# Minibinder variants against a Megasphaera Rpn family protein

The target is an Rpn family recombination-promoting nuclease/putative transposase from Megasphaera.

Target sequence: MSDPVMKEVVNAEMAFTEDEIMRRQYAQREKALRDYRSDMAEARREGEQKGRREGEQKGRREGEQKGRREEKVSIAVNMLRLGIDVSHITAATGLSIADVELLKAKLT

Starting binder, the first reference: SPEVRKLRGQIQILRGLIRNFRGLDEASEVLALAQTIAAKFERQPEDEDDRQEIAELAEGVAEAGTAAEKRAAAAILLNDIIEILQRIIARLQS

A model of the two together, with the target as the first chain:
């Protein structure tokens, strides 16, 4: 993704055929790639700073596990708001059926 | 219009999911979520070209190799769904 050669290949393929629709898709892709790279750099810097402040102990591992769970909860809430079935959300997120049902109840 | 409000809500949720993808470290997780989201929207556009485009972009997520590559492909997929919804809104408001 960050490889300049790969970026050029993707851009050439996107300019293949059509008019405004393909140009719009290309622009959206370029924006998504730029946002992705910026967010990854910021996330690494923030994670390193938090790790240093919290110290060296087992708390780092526990903080990372909690962060991953909170991320999956956020995803599940968004999927529930799209109307995606609980069973598909549990399969996609790894959260238990009970946890997703509790989230669904809180949204109503 | 209730239909337009629903579509705008879906667009905002999809933008949040694009952000959520940034925190996923594993290729299998990115793929599973992208496929689940694509399946939700693949049957909804009345335009066959739009349905086919969603299916093709979802397949692109599966074909991408690394988690980072899959995250980029998933962002493209979700942005494409957003653009389709925006066209539907424009038609409803014309």
């Amino acid at each position: 993704m960050s490889d300049p050669v790969m970026k050029e290949v993707v851009n050439a393929e996107m300019a293949f055929t059509e008019d405004e629709i393909m140009r719009r898709q290309y622009a959206q892709r370029e924006k998504a790639l730029r946002d992705y790279r910026s967010d990854m750099a910021e996330a690494r810097r923030e994670g390193e700073q938090k790790g240093r402040r919290e110290g060296e102990q087992k708390g780092r591992r526990e903080g990372e596990q909690k962060g991953r769970r909170e991320e999956k909860v956020s995803i599940a809430v968004n999927m529930l708001r799209l109307g995606i079935d609980v069973s598909h959300i549990t399969a996609a997120t790894g959260l238990s059926i009970a946890d997703v049902e509790l989230l669904k109840a809180k949204l109503t | 219009s209730p239909e337009v409000r629903k579509l705008r809500g879906q667009i905002q949720i999809l933008r949040g999911l694009i952000r959520n993808f940034r925190g996923l470290d594993e290729a299998s997780e990115v793929l599973a979520l992208a496929q689940t989201i694509a399946a939700k929207f693949e049957r909804q556009p009345e335009d066959e070209d739009d349905r086919q485009e969603i299916a093709e972009l979802a397949e692109g997520v599966a074909e991408a190799g690394t988690a980072a590559e899959k995250r980029a492909a998933a962002a493209i997929l979700l942005n494409d769904i957003i653009e389709i919804l925006q066209r539907i809104i424009a038609r409803l408001q014309s």

Every structure and outcome here is a computed prediction, with no binding measurements behind it.

## The binder's central face and supporting helices

Trial 1 puts tyrosine in place of Leu33, isoleucine in place of Ala68 and tyrosine in place of Asn79. Only Leu33 has steady target partners, Ile75 and Met79. The variant is expected to be a much weaker binder than the reference. No reliable bound arrangement emerges, and the swaps cannot be judged separately here.

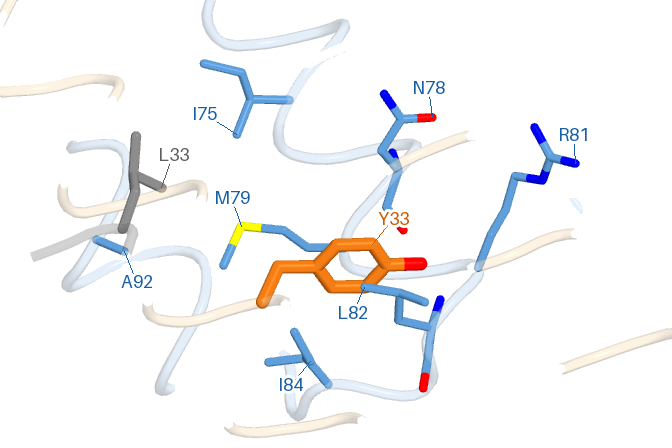
Tyrosine (orange) in place of Leu33 (gray), overlaid on the reference pose, with target residues in blue, including Ile75 and Met79. Each close-up shows one of several predicted models, with close polar atoms joined by dashes; a bond that most other predictions lack is treated as absent in the text.

Trial 2 has valine in place of Ile13, proline in place of Leu14 and proline in place of Asp25. Ile13 lies against target Asn78, Arg81 and Leu82, while Leu14 grazes target Leu82 and Asp25 grazes target Arg68. A much weaker binder is expected, and its placement is uncertain. Proline may disrupt helix 1 at position 14, though either other swap could contribute.

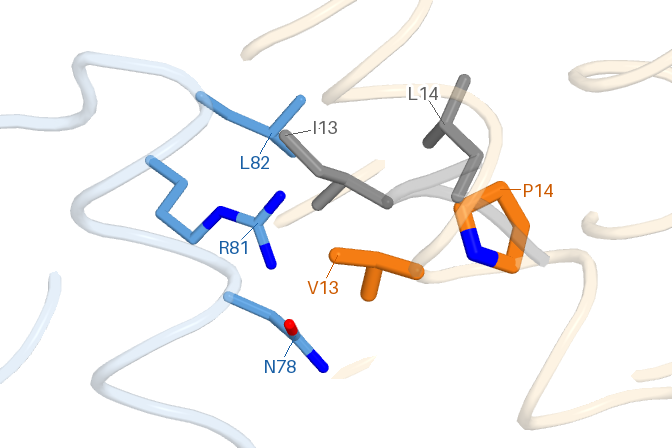
Valine and proline in place of Ile13 and Leu14, overlaid on the reference pose near target Asn78, Arg81 and Leu82.

Trial 3 combines arginine in place of Leu33, methionine in place of Glu69 and phenylalanine in place of Arg71. Leu33 meets target Ile75 and Met79; the other two, in helix 4, lack steady target contacts. This is expected to be a far weaker binder. It docks unreliably, perhaps because arginine brings a charge into a nonpolar patch.

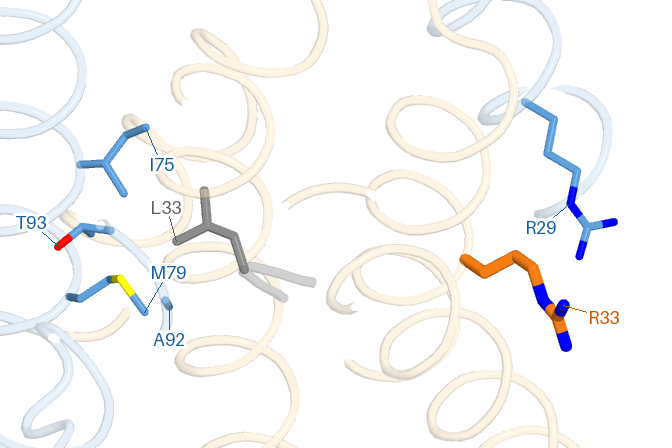
Arginine in place of Leu33, overlaid on the reference pose near target Ile75 and Met79.

Trial 4 isolates isoleucine in place of Ala68, a helix 4 residue with no lasting target contact. The expected result is a much weaker binder, with no dependable pose. Interface contacts do not explain this; the larger, branched side chain may disturb the binder's own fold.

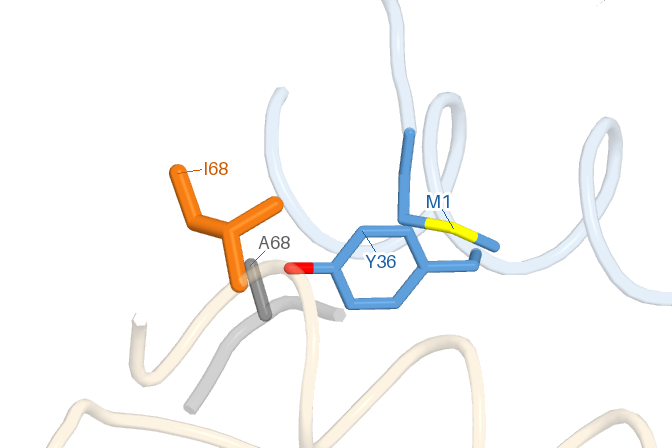
Isoleucine in place of Ala68, overlaid on the reference pose with target Met1 and Tyr36.

## Contacts along the target helix, from Glu71 to Leu82

Trial 5 places tyrosine in place of Gly23, whose backbone hydrogen-bonds to target Glu71 at the end of binder helix 1. Predicted binding is about unchanged, and the reference stays. The ring now rests on Glu71, so new packing may roughly offset the lost hydrogen bond.

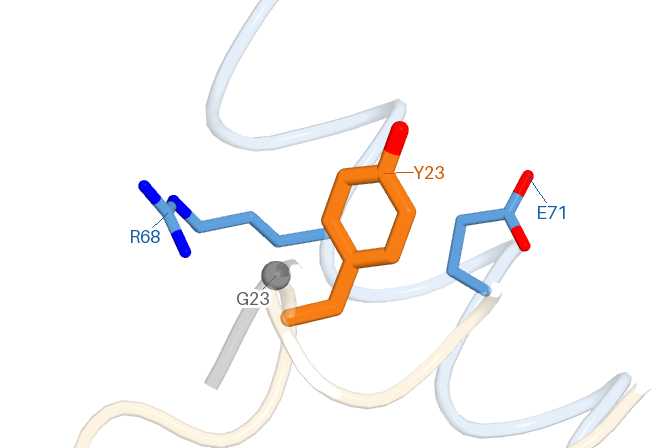
Tyrosine in place of Gly23, with target Arg68 and Glu71.

Trial 6 tests tryptophan in place of Gln10, which leans on target Leu82 from helix 1. The variant is expected to be a much weaker binder. Its position on the target is unresolved. Although leucine is a plausible partner for an aromatic ring, tryptophan may be too bulky to fit here.

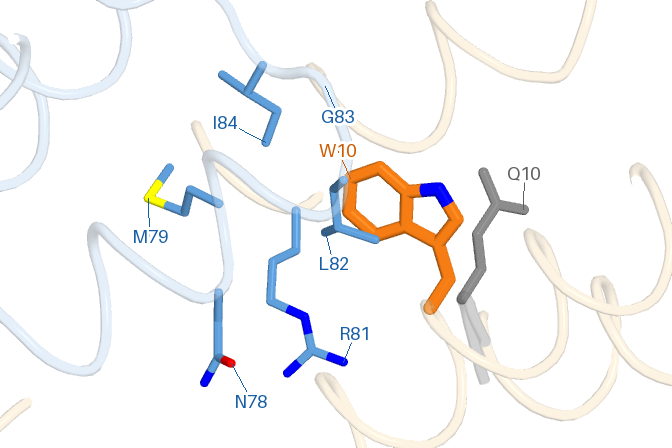
Tryptophan in place of Gln10, overlaid on the reference pose near target Arg81 and Leu82.

Trial 7 makes just one swap, tyrosine in place of Leu33, the helix 2 residue facing target Ile75 and Met79. A far weaker binder is expected, without a trustworthy pose. The patch probably has little room for a long ring with a polar tip. Two of the swaps in trial 1 are thus each damaging alone.

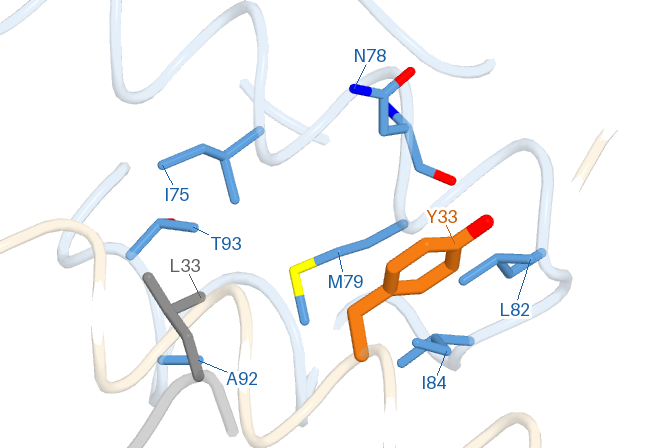
Tyrosine alone in place of Leu33, overlaid on the reference pose near target Ile75, Met79 and Ala92.

Trial 8 has leucine in place of Gln10, glutamine in place of Glu29 and glutamate in place of Leu57. Gln10 touches target Leu82, Glu29 forms a salt bridge with target Lys72, and Leu57 in helix 3 has no steady target partner. The combination is expected to be a much weaker binder. No clear complex forms in the model. Neutral glutamine cannot keep the salt bridge, and a charge at position 57 might unsettle the binder's fold.

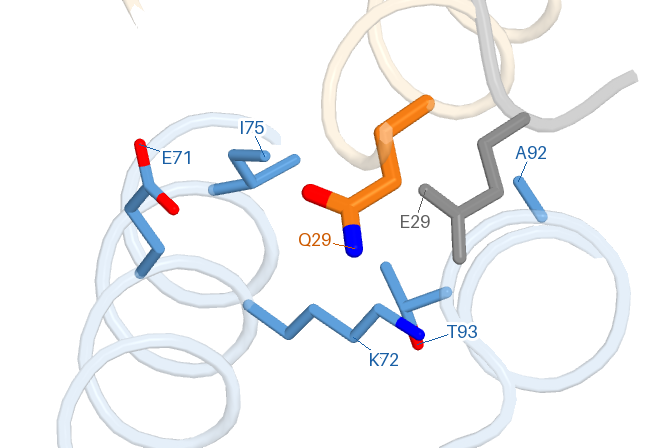
Glutamine in place of Glu29, overlaid on the reference pose near target Lys72 and Ile75.

Trial 9 brings leucine in place of Gln10, glutamine in place of Ile13 and glutamine in place of Asp80. Gln10 and Ile13 share target Leu82, Ile13 also meets target Asn78 and Arg81, and Asp80 makes no steady target contact. The expectation is a far weaker binder, with doubtful placement. Losing the compact, nonpolar Ile13 is one plausible cause.

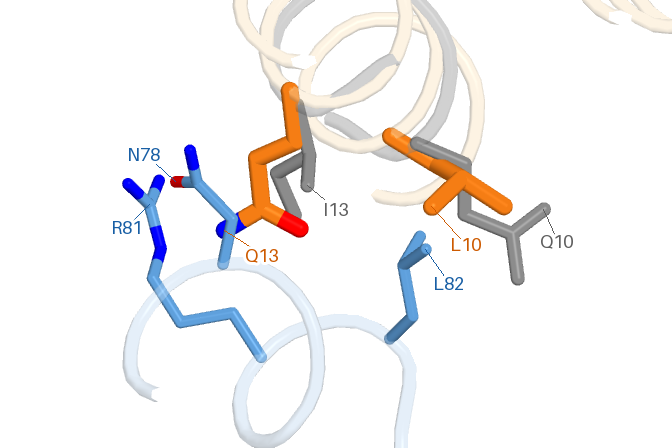
Glutamine and leucine in place of Ile13 and Gln10, overlaid on the reference pose near target Asn78, Arg81 and Leu82.

Trial 10 uses lysine in place of Gln10, glutamate in place of Arg71 and histidine in place of Asp80. Only Gln10 consistently touches the target, at Leu82. This is expected to be a weaker binder. Lys10 merely brushes that leucine, and both helix 4 positions still lack steady target contacts. Reduced packing or altered charges on the binder could be responsible.

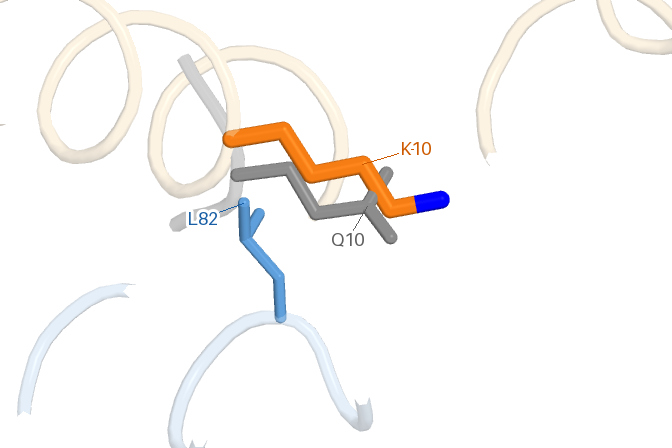
Lysine in place of Gln10, with target Leu82.

## The flanks of the interface, by target Arg68 and Ile84

Trial 11 sets tryptophan in place of Asp25, methionine in place of Phe41 and isoleucine in place of Arg71. Asp25 skims target Arg68, Phe41 rests on target Leu82, and Arg71 has no regular target partner. A much weaker binder is expected, and its contacts cannot be assigned. Removing an acid near Arg68 or a rigid ring beside Leu82 could each matter.

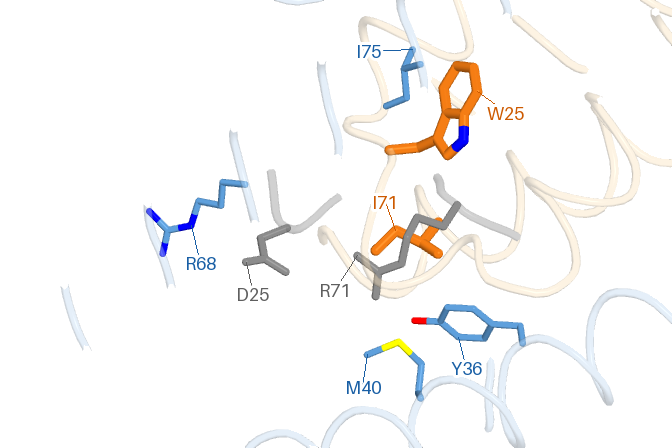
Tryptophan and isoleucine in place of Asp25 and Arg71, overlaid on the reference pose with target Tyr36, Met40, Arg68 and Ile75.

Trial 12 puts asparagine in place of Thr36, which sits in helix 2 against target Met79, Ile84 and His88. This swap is expected to give a much weaker binder. The model finds no convincing pose, and the more polar amide probably suits this largely nonpolar spot poorly.

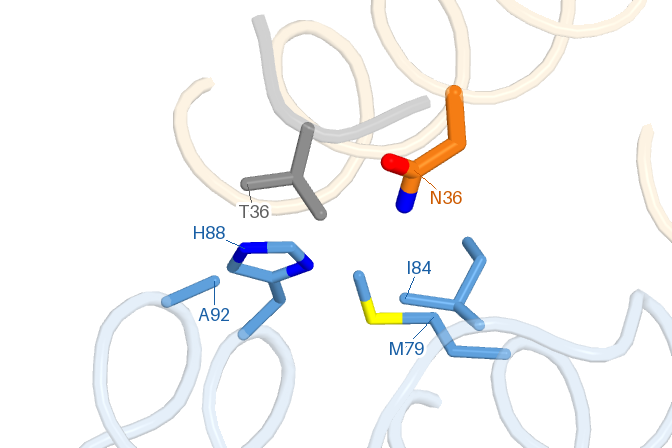
Asparagine in place of Thr36, overlaid on the reference pose near target Met79, Ile84 and His88.

## Around target Asn78 and Leu82, and the binder's second loop

Trial 13 joins tyrosine in place of Ile13, aspartate in place of Glu29 and glutamate in place of Leu33. On the target, Ile13 touches Asn78, Arg81 and Leu82, Glu29 pairs with Lys72, and Leu33 covers Ile75 and Met79. The variant is expected to be a far weaker binder, with no settled placement. Added bulk, a shorter acid and a buried charge are all possible causes.

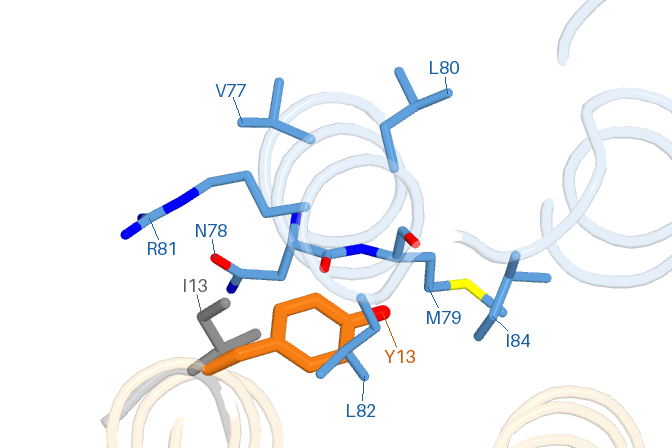
Tyrosine in place of Ile13, overlaid on the reference pose near target Asn78, Arg81 and Leu82.

Trial 14 tests phenylalanine in place of Leu14, a helix 1 residue that only just reaches target Leu82. The variant is expected to be a stronger binder and becomes the reference. Phe14 now presses against Leu82. Binder Asn20 and Lys40 gain packing with target Glu71 and Leu82 respectively, while binder Gln10 leaves target Leu82 and binder Thr36 leaves target Met79. The gain may come from the ring's longer reach in this setting, or from the accompanying rearrangement.

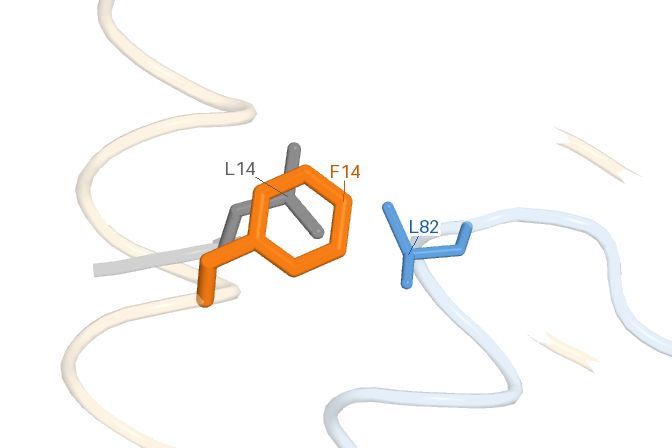
Phenylalanine in place of Leu14, with target Leu82.

Trial 15 introduces isoleucine in place of Pro45, a loop residue without steady target contact. Against the new reference, a much weaker binder is expected. Ile45 has no steady contact either, but the interface shifts. Binder Gln10 and Ile37 pick up target Leu82, and Ile37 also meets target Ile84. Binder Asp25 and Glu29 lose their salt bridges to target Arg68 and Lys72, and Glu29 leaves target Ala92. Proline may hold the loop in a shape that keeps those distant charges aligned.

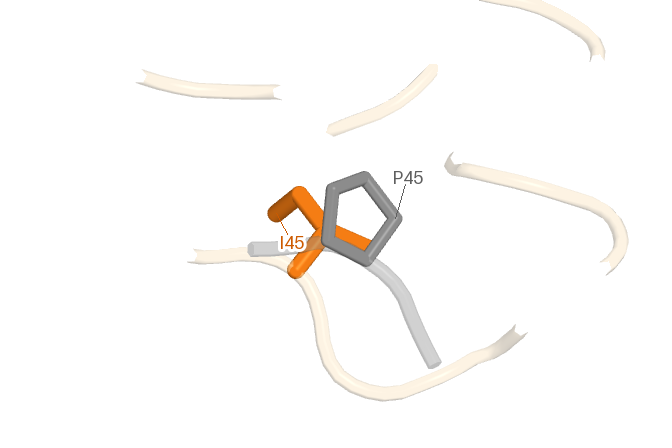
Isoleucine in place of Pro45, with the reference binder overlaid on the new pose and no target residue close enough to draw.

Trial 16 combines isoleucine in place of Leu17, leucine in place of Phe21 and alanine in place of Thr36. On the target, Leu17 contacts Ile75 and Asn78, Phe21 grazes Ile75, and Thr36 meets Ile84 and His88. A stronger binder is expected, so all three swaps join Phe14 in the reference.

Ile17 keeps only target Asn78, while Leu21 and Ala36 retain their predecessors' contacts. Binder Arg22, Leu24 and Lys40 gain packing against target Glu71, Lys72 and Gly83 respectively, though Lys40 loses both its packing and its hydrogen bond to target Leu82. Smaller side chains may let the helices settle more snugly, and alanine favors helices, but no single swap can be credited.

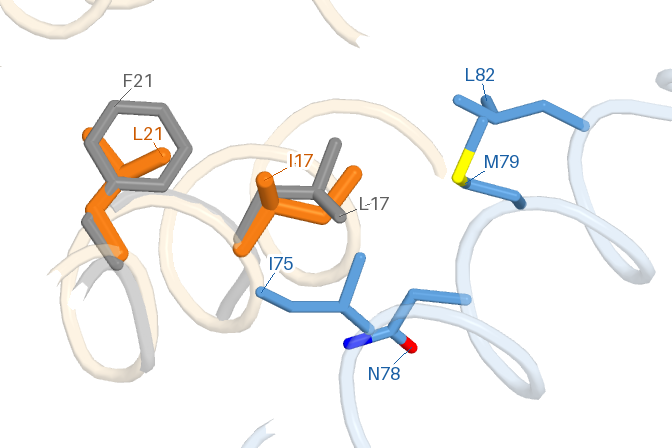
Isoleucine and leucine in place of Leu17 and Phe21, with target Ile75, Asn78, Met79 and Leu82.

## The target's turn from Leu82 to Ile84

Trial 17 has glutamine in place of Lys40, which lies against target Gly83 and Ile84. It is expected to bind about as well as the reference, which is kept. Gln40 hydrogen-bonds to the backbone of target Leu82 and retains Ile84, apparently an even trade for the Gly83 contact.

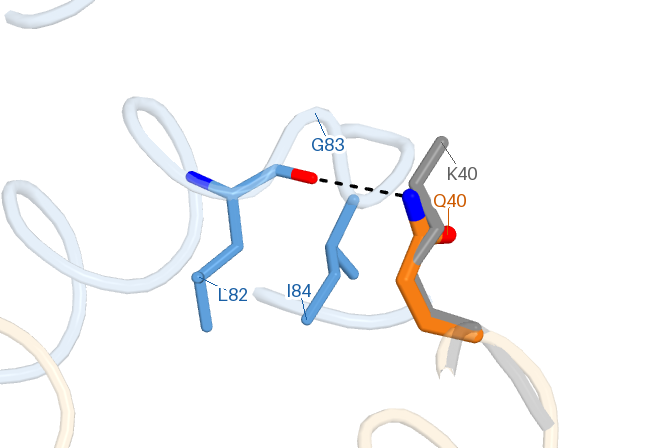
Glutamine in place of Lys40, with target Leu82, Gly83 and Ile84.

Trial 18 tries histidine in place of Lys40, again starting from contacts with target Gly83 and Ile84. Expected binding hardly moves, and lysine stays. His40 hydrogen-bonds to the target's Leu82 backbone and touches Ile84, while binder Ala36 loses Ile84. A full positive charge seems unnecessary here.

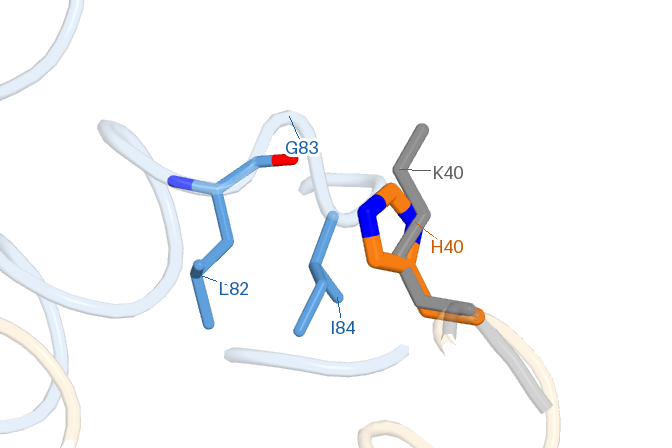
Histidine in place of Lys40, with target Leu82, Gly83 and Ile84.

Trial 19 puts serine in place of Phe14, whose ring covers target Leu82. A binder of similar strength is expected, and the reference stands. Ser14 makes no steady target contact, while binder Lys40 regains its hydrogen bond to the Leu82 backbone and leaves target Gly83. That bond may compensate, or the swaps of trial 16 may have made the ring dispensable.

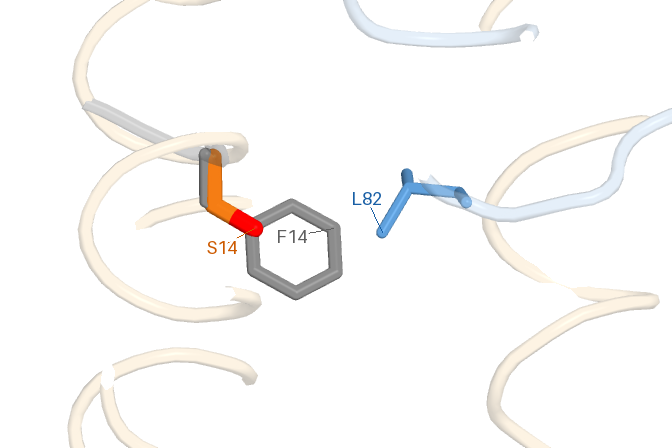
Serine in place of Phe14, with target Leu82.

## The whole interface

The best design comes from trial 16 and carries Phe14, Ile17, Leu21 and Ala36. It is expected to be a much stronger binder than the start, and its interface is modelled with confidence.

Final sequence: SPEVRKLRGQIQIFRGIIRNLRGLDEASEVLALAQAIAAKFERQPEDEDDRQEIAELAEGVAEAGTAAEKRAAAAILLNDIIEILQRIIARLQS

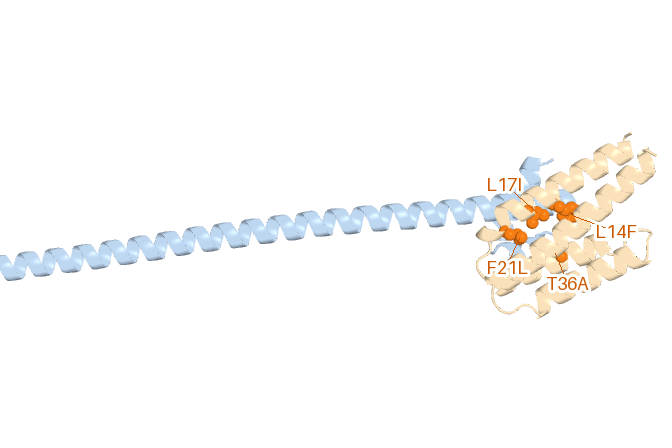
The final complex, with the target pale blue, the binder pale orange and side chains that differ from the start as orange spheres.

The predictions favor a binder with a nonpolar center of modest bulk. Binder Ile13 and Ile17 lie on target Asn78, with Ile13 also reaching Arg81 and Leu82. Binder Leu33 covers target Met79, and a small residue at position 36, alanine or threonine, fits against target Ile84 and His88.

Beside this center, they favor polar partners. Acids at binder positions 25 and 29 pair with target Arg68 and Lys72, while binder Asn20 and the Gly23 backbone hydrogen-bond to target Ser74 and Glu71 respectively. The acids are never swapped alone and Asn20 is never swapped, so their value is inferred. There is latitude at binder position 23 (glycine or tyrosine), position 40 (lysine, glutamine or histidine) and, in the final design, position 14 (phenylalanine or serine).

The predictions disfavor tryptophan at binder position 10, tyrosine at 33 and asparagine at 36. Combined swaps also cast doubt on a charge at 33 and proline inside helix 1. Binder Pro45 and Ala68 are best kept: neither steadily touches the target, yet isoleucine at either is expected to weaken binding greatly.